Mutational analysis of a nanobody against a phage major capsid protein

The binder covers a helical surface of a phage major capsid protein from Lachnospiraceae, where charged side chains lie among alanine, threonine, methionine and leucine residues. The target sequence may represent only one domain of the protein, and the binder is a nanobody (VHH) of 116 residues. All structures and binding outcomes described here are computed, and none is measured.

Target sequence: MSTVLELMEKRKKAWETAKAFLDSRRGSDGLISAEDNATYERMEADVVALGKEIERLQRQAAIDAELTKATSEPIKDKPGMKPGDNAHVW

Starting binder sequence: EVKLVESGGGLVQPGGSLRLSCAASGSISDFYFIGWYRQTPGKQRDLVADISFAGSLDYGDSVKGRFTISRDNTKNTVYLQMNSLKPEDTAVYYCYGLNFKAPDYWGQGTQVTVSS

Co-folded model of the target and the binder:
Amino acid sequence: MSTVLELMEKRKKAWETAKAFLDSRRGSDGLISAEDNATYERMEADVVALGKEIERLQRQAAIDAELTKATSEPIKDKPGMKPGDNAHVW
Amino acid sequence: EVKLVESGGGLVQPGGSLRLSCAASGSISDFYFIGWYRQTPGKQRDLVADISFAGSLDYGDSVKGRFTISRDNTKNTVYLQMNSLKPEDTAVYYCYGLNFKAPDYWGQGTQVTVSS
């Protein structure tokens, strides 16, 4: 949980930096150099990689929760339950 | 204000090892990229290795497999472990950092000499 939060914060900061870098390196013609573009692409790759790790950790947590989830007492062993029991008004 | 200070350079025989250190006066977490470039007289500075804020690594082709960059945030230091050194590795090695807000920061350089 805290590791996922830390990665989310890192990813947000990496993306904000990539955008700021791109804006700061645009010339008067609106273009950036090949060298600056390579730097930007590396920052973007960081954002993608962090996203993949976040998704993996979230998926692992969901699987762990399903496999260790304490089941509520099953009502399938209570022979008095009828369809529509929650139709009681008041 | 941020300064980058290199140490660990020196004279070593071919096949030997050195470990360079780069200490930041601020925090190394203030840099998006931090790492090492090297320069021989009359040539442009070449990337040796760097590590990004996200932990991604880049190495110059001529040092892959021989050099390893690492970061220790608790010591506020970046390290370059240089193994299997060759005469071609002789250069001034500069610590380099790209801040999140640009500008670039350069250390003063440390001489590495590989000679029999």
């Amino acid at each position: 949980m805290s590791t996922v939060l830390e990665l989310m914060e890192k990813r947000k900061k990496a993306w904000e930096t990539a955008k700021a870098f791109l804006d700061s390196r645009r010339g008067s013609d609106g273009l950036i150099s090949a060298e600056d573009n390579a730097t930007y692409e590396r920052m973007e790759a960081d954002v993608v990689a962090l996203g993949k790790e976040i998704e993996r950790l979230q998926r692992q947590a969901a699987i762990d929760a399903e496999l260790t989830k304490a089941t509520s007492e099953p009502i399938k062993d209570k022979p008095g339950m009828k369809p529509g029991d929650n139709a009681h008004v008041w | 204000e941020v300064k980058l200070v290199e140490s660990g350079g020196g004279l070593v025989q071919p096949g030997g090892s050195l470990r360079l250190s780069c200490a930041a006066s601020g925090s190394i977490s203030d840099f998006y990229f931090i790492g090492w470039y090297r320069q021989t007289p009359g040539k442009q500075r070449d990337l040796v290795a760097d590590i990004s804020f996200a932990g991604s690594l880049d190495y110059g082709d001529s040092v892959k497999g021989r050099f390893t960059i690492s970061r220790d945030n608790t010591k506020n230091t970046v390290y370059l472990q240089m193994n299997s050194l060759k005469p071609e590795d002789t250069a001034v090695y500069y610590c380099y950092g790209l801040n999140f807000k640009a500008p670039d920061y350069w250390g003063q350089g440390t001489q590495v000499t590989v000679s029999s």

Numbering is sequential along each chain and follows no antibody scheme. In the starting model, the binder's CDR1 places Y32 against target A14, T17, M43 and D46, and F33 against target R42 and M43. In CDR2, D50 and D58 pair with target R42, S52 and S56 hydrogen-bond to target D46, F53 lies on target K10 and K13, and A54 touches target D46 and L50. From CDR3, F100 meets target K13 and T17. Each step makes one mutation in the best design so far and is compared with that design.

(1) Introduced into this binder, D58Y is a predicted improvement for binding. The aspartate in CDR2 rests against target R42 and forms a salt bridge with it, whereas the tyrosine keeps only the packing. An aromatic ring offers a broad face to an arginine, and binder D50 already supplies a counter-charge, so the ring may be worth more here than a second carboxylate. D58Y is carried forward.

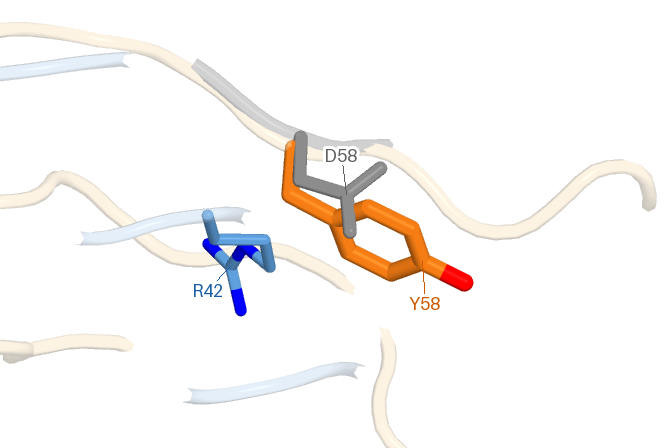
Binder mutation D58Y beside target R42, with the old side chain in gray, the new one in orange and the target residue in blue. Here and below, any dashes link polar atoms that lie close in one sampled model; the text counts only contacts that most of the models share.

(2) Computationally, the binder carrying F53D binds comparably to the best design so far. The CDR2 phenylalanine lies against target K10 and K13. The aspartate still touches K13, adds a salt bridge to it and makes a backbone hydrogen bond with K10. Polar contacts with these lysines appear to repay the loss of the ring without exceeding it, and F53 is retained.

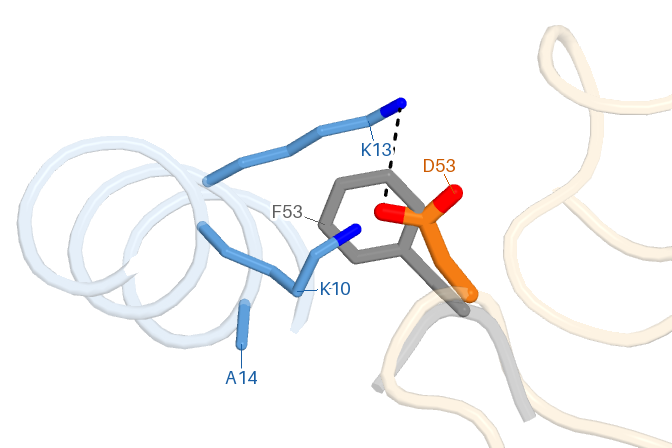
Binder mutation F53D with target K10, K13 and A14.

(3) Predicted affinity for the D50N variant goes down. The salt bridge from this CDR2 position to target R42 becomes a hydrogen bond, while binder F53 exchanges its contact with target K13 for one with A14. Asparagine has nearly the shape of aspartate but is neutral, which points to the lost charge as the likely cost. D50 stays.

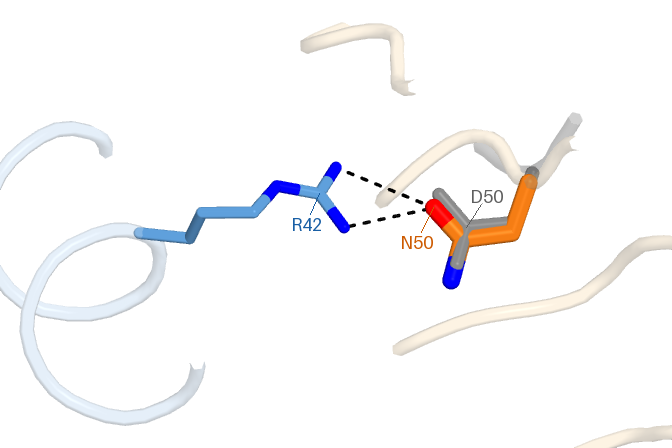
Binder mutation D50N with target R42.

(4) When S52N is modeled, the complex with the target is stabilized. Both serine and asparagine hydrogen-bond from CDR2 to target D46, but the binder shifts on the surface. Its F53 leaves target K10 and K13 for A14 and D46, its A54 loses contact with D46, and its framework residue R45 gains a salt bridge with target E35. The benefit may come from this new seating, with the longer amide holding the same partner from a different position. S52N joins D58Y in the best design so far.

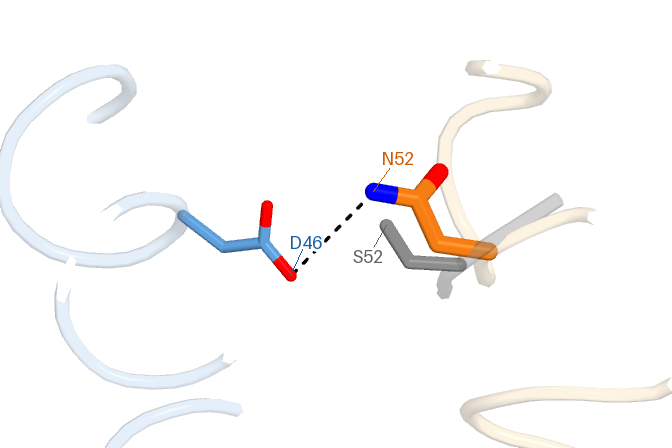
Binder mutation S52N with target D46.

(5) For Y32F, the computed verdict is that binding worsens. The CDR1 tyrosine lies against target A14, T17, M43 and D46, and hydrogen-bonds to D46 and to the backbone of M43. Phenylalanine preserves the packing and also reaches target V47, but it lacks the hydroxyl and makes neither hydrogen bond. Binder F33 also loses touch with target T39. The added nonpolar contact seems a poor substitute for the polar anchoring, and Y32 is kept.

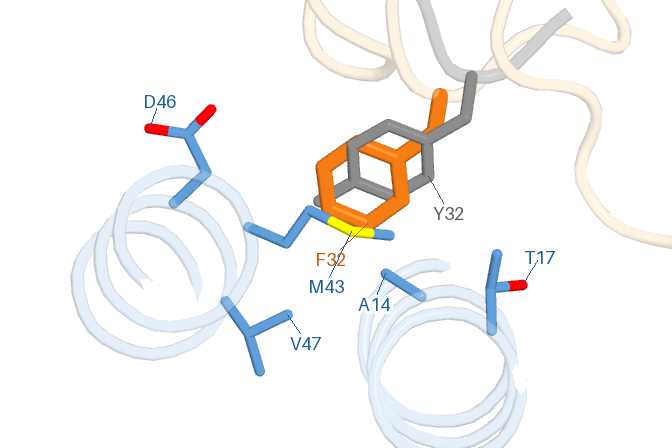
Binder mutation Y32F with target A14, T17, M43, D46 and V47.

(6) Placed in the binder, N52R is a large setback for predicted binding. The asparagine hydrogen-bonds to target D46, and an arginine might be expected to pair with that acid, yet the variant cannot be placed on the target with confidence. There are thus no new contacts to interpret, although excess length and repulsion from nearby target R42 are possible causes. N52 remains.

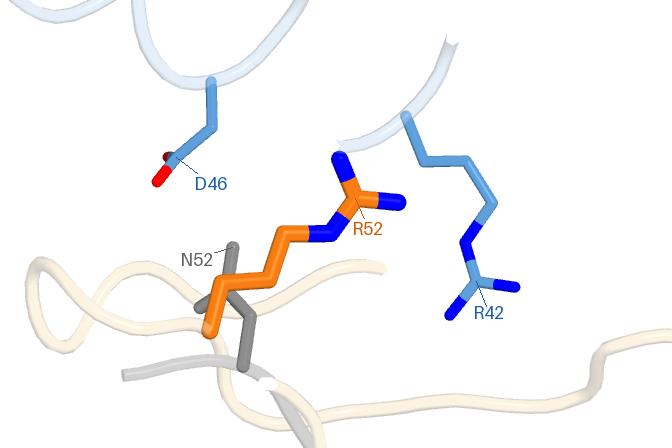
Binder mutation N52R with target R42 and D46.

(7) In the calculation, the binder carrying Y58Q binds less favorably than the best design so far. Glutamine replaces the tyrosine's packing against target R42 with a hydrogen bond. Since tyrosine also outperforms the original aspartate, this position seems better served by a ring laid against the arginine than by a smaller polar partner. Y58 is retained.

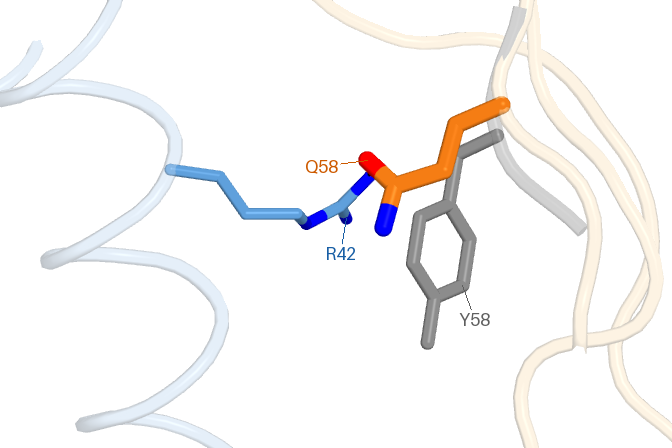
Binder mutation Y58Q with target R42.

(8) Predicted affinity for the D50S variant falls sharply. The salt bridge to target R42 disappears, and the short serine finds no lasting contact with the target. Binder F33 also comes away from target R42 and M43, and binder F53 trades target D46 for K10. Together with D50N, this suggests that the carboxylate both attracts R42 and helps to hold the neighboring aromatic residues in place. The mutation is discarded.

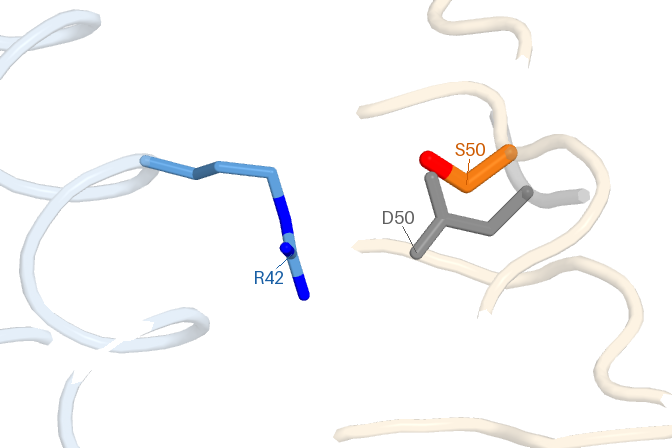
Binder mutation D50S with target R42.

(9) When Y32K is modeled, the complex is strongly destabilized. The tyrosine spans target A14, T17, M43 and D46, whereas the lysine variant yields no reliable binding geometry, so its contacts cannot explain the result. Lysine could in principle pair with D46, but a flexible, charged chain is probably ill suited to a partly nonpolar site that accommodates a flat ring. Y32 stays.

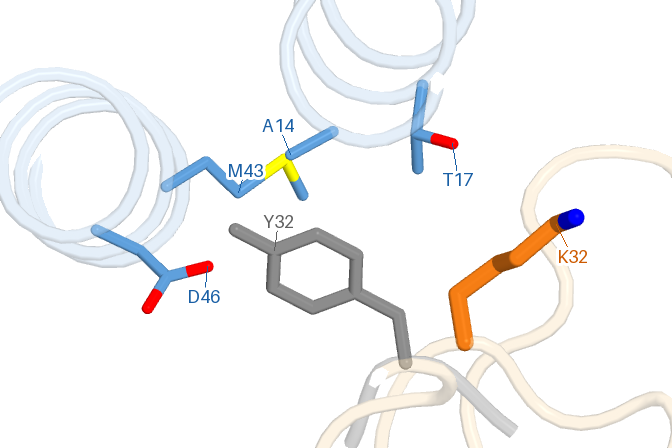
Binder mutation Y32K with target A14, T17, M43 and D46.

(10) With Y32W in the binder, predicted binding holds steady. Tryptophan covers the same target residues as tyrosine, adds V47 and keeps a hydrogen bond to D46, though not the one to the M43 backbone. Elsewhere, binder F100 gains target A14, binder F53 moves from A14 to K10, and binder F33 loses target T39. An aromatic ring bearing a hydrogen-bond donor appears to be the useful feature that the two residues share. With no clear gain, the tyrosine is kept.

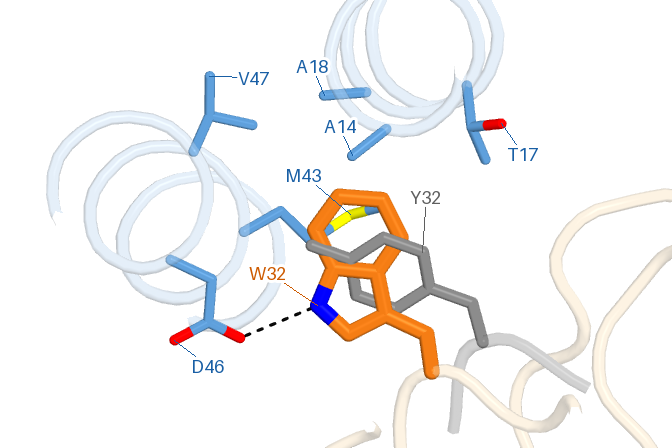
Binder mutation Y32W with target A14, T17, A18, M43, D46 and V47.

(11) Introduced into CDR1, F33N is a setback for computed binding. The phenylalanine rests on target T39, R42 and M43, while the asparagine makes no persistent contact, and binder F53 slips from target D46 toward K10. A small amide presumably cannot replace a ring that covers the methionine and the nonpolar parts of the threonine and arginine. F33 is retained.

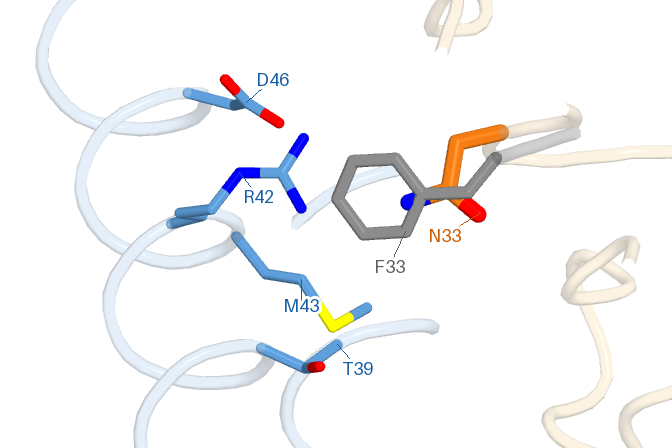
Binder mutation F33N with target T39, R42, M43 and D46.

(12) Computationally, the binder carrying Y32V binds far less favorably than the best design so far. Valine still touches target T17 and M43, but gives up A14, D46 and the tyrosine's hydrogen bonds. A new contact between binder L47 and target R42 does not make up the difference. Hydrophobic character alone seems insufficient when the side chain is too short to span the site, and the mutation is dropped.

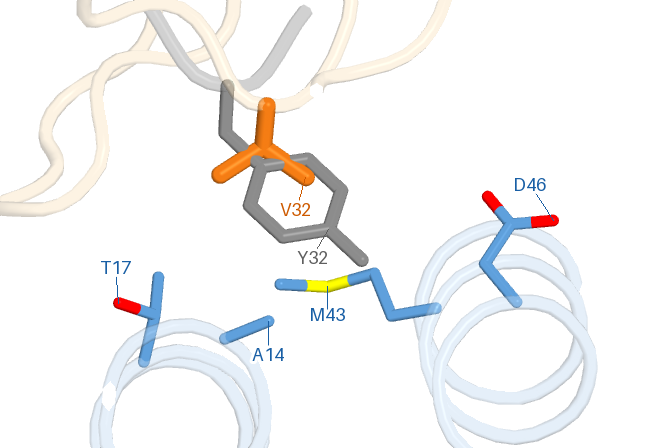
Binder mutation Y32V with target A14, T17, M43 and D46.

(13) Predicted affinity for the F100L variant decreases. In CDR3, the phenylalanine lies along target K13 and T17 and has a backbone hydrogen bond with T17, whereas leucine keeps only the packing against T17. Binder L98 also loses target M43, although binder L47 gains target R42. The larger ring may be needed both to reach the lysine and to seat the loop. F100 stays.

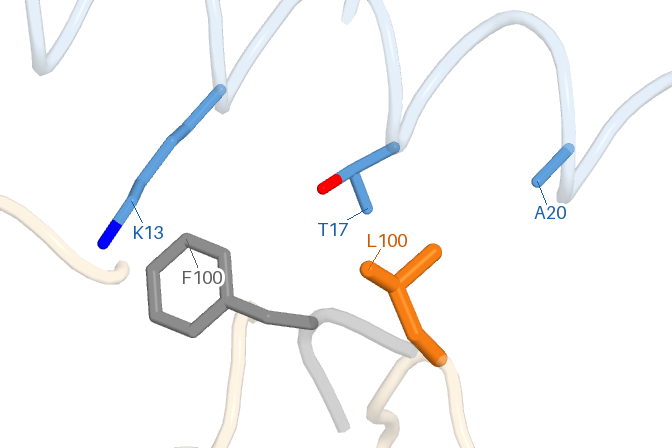
Binder mutation F100L with target K13, T17 and A20.

(14) Modeling F33Q gives a less stable complex. Where the phenylalanine covers target T39, R42 and M43, glutamine only grazes T39 and R42, and binder F53 loses its contact with target D46. Glutamine is longer than the asparagine tried earlier, yet it too leaves M43 without this partner, which supports a need for nonpolar bulk at this position. F33 is again kept.

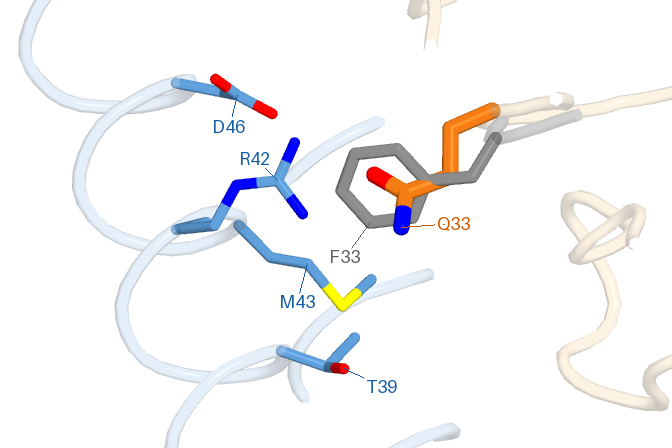
Binder mutation F33Q with target T39, R42, M43 and D46.

(15) For Y32L, the computed verdict is much weaker binding. No dependable arrangement of the complex emerges, so nothing can be set against the tyrosine's packing and its hydrogen bonds to target M43 and D46. Leucine is larger than valine but likewise has neither a ring nor a side-chain donor, and the result is consistent with a preference for both. Y32 remains.

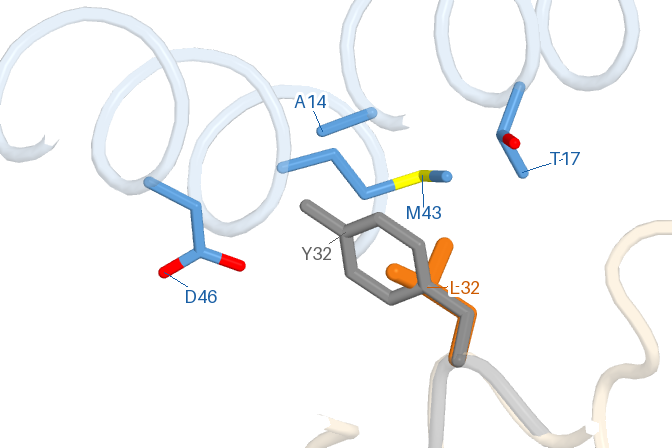
Binder mutation Y32L, with the variant laid onto the earlier design's pose, beside target A14, T17, M43 and D46.

(16) Introduced into CDR2, F53W is a major predicted setback. In the best design so far, F53 sits against target A14, D46 and L50. Tryptophan keeps L50 but loses the others and touches target K10 instead. The bulkier indole probably does not fit the space that the phenyl ring occupies, and the mutation is not adopted.

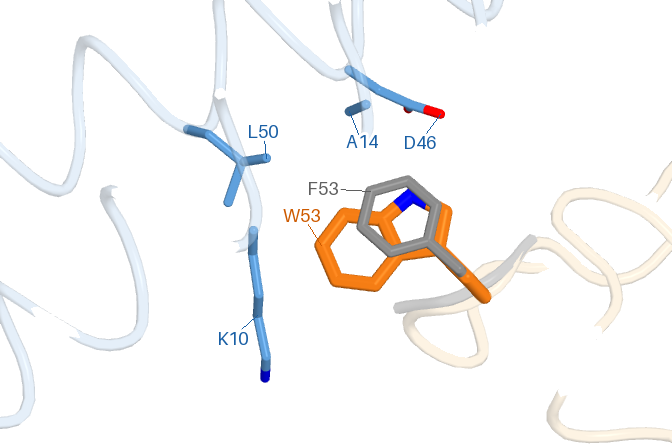
Binder mutation F53W with target K10, A14, D46 and L50.

(17) In the model, the binder carrying F53I binds much less well than the best design so far. Isoleucine touches only target K13, abandoning A14, D46 and L50, although binder A54 picks up L50. A branched aliphatic chain apparently cannot reproduce the fit of the flat ring. The tolerance of F53D in step 2 precedes the shift that accompanies S52N, so this position may have become more selective once it moved away from the lysines. F53 is retained.

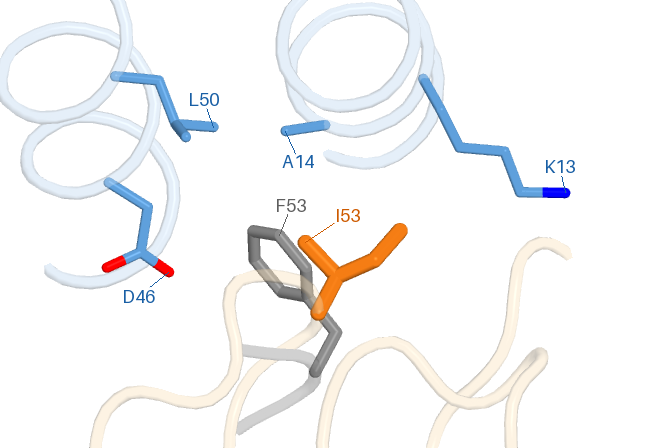
Binder mutation F53I with target K13, A14, D46 and L50.

(18) Predicted affinity for the F100P variant goes down. Proline stays against target T17 but loses the phenylalanine's contact with K13 and the backbone hydrogen bond. As with F100L, binder L98 leaves target M43 and binder L47 meets target R42. Proline restricts the backbone and lacks an amide hydrogen, but the similar result with leucine suggests that the missing ring is the common cause. F100 is kept.

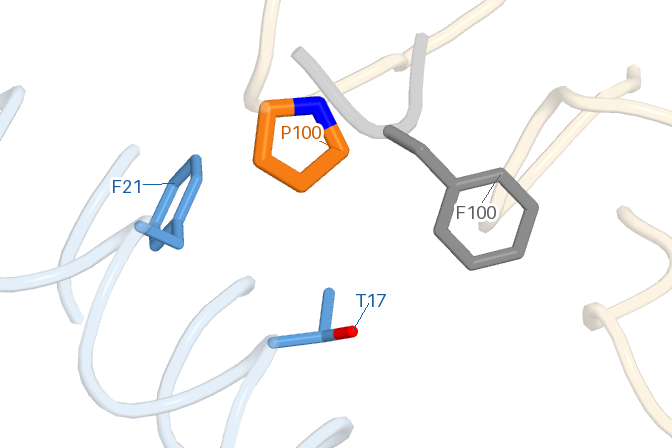
Binder mutation F100P, with the old binder laid onto the new pose, beside target T17 and F21.

(19) When P103R is modeled, the complex with the target is stabilized. Neither proline nor arginine at this CDR3 position makes a sustained contact with the target, so the contacts do not explain the gain. An altered loop conformation or a longer-range electrostatic effect is possible, but both are conjecture. P103R is carried forward.

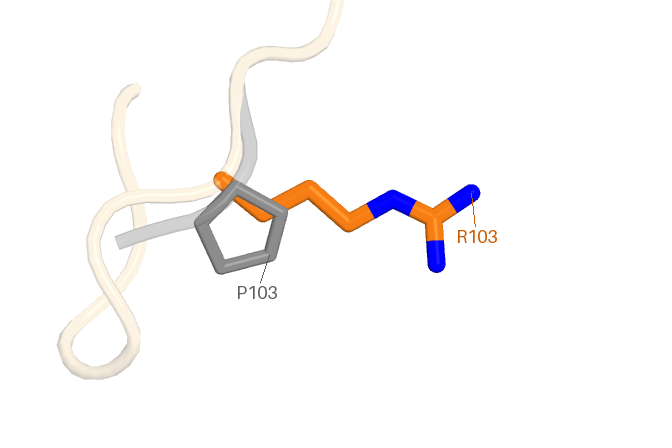
Binder mutation P103R, with no target residue close enough to be drawn.

The best design overall combines S52N, D58Y and P103R. It is predicted to bind far better than the starting nanobody, and its interface is modeled with confidence.

Final binder sequence: EVKLVESGGGLVQPGGSLRLSCAASGSISDFYFIGWYRQTPGKQRDLVADINFAGSLYYGDSVKGRFTISRDNTKNTVYLQMNSLKPEDTAVYYCYGLNFKARDYWGQGTQVTVSS

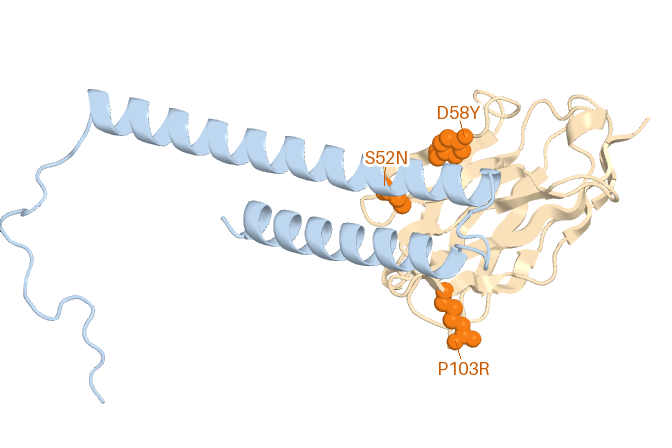
The whole final complex, with the target in pale blue, the binder in pale orange and the side chains that differ from the start as orange spheres.

For this target, the predictions favor a binder that surrounds target R42, M43 and D46 with aromatic rings and well-placed polar groups. Binder position 32 calls for a ring with a hydrogen-bond donor for D46, either tyrosine or tryptophan. Target R42 is best met by an aspartate at binder position 50, supported by tyrosine at 58 and by phenylalanine at 33, which also covers M43. Asparagine is the preferred partner for D46 at position 52, and in the resulting pose phenylalanine at 53 fits against target A14, D46 and L50.

In CDR3, the predictions favor phenylalanine at 100 and, for reasons that remain unclear, arginine over proline at 103. The final model also places binder L98 on target F21 and M43 and binder A102 on target A20 and F21, with salt bridges from binder R45 to target E35 and from binder D104 to target R25, although no step tests these positions. The changes predicted to cost most are a non-aromatic residue at 32, serine at 50, arginine at 52, and tryptophan or isoleucine at 53. Removing the hydroxyl at 32, the charge at 50, or the ring at 33, 58 or 100 is also expected to weaken binding.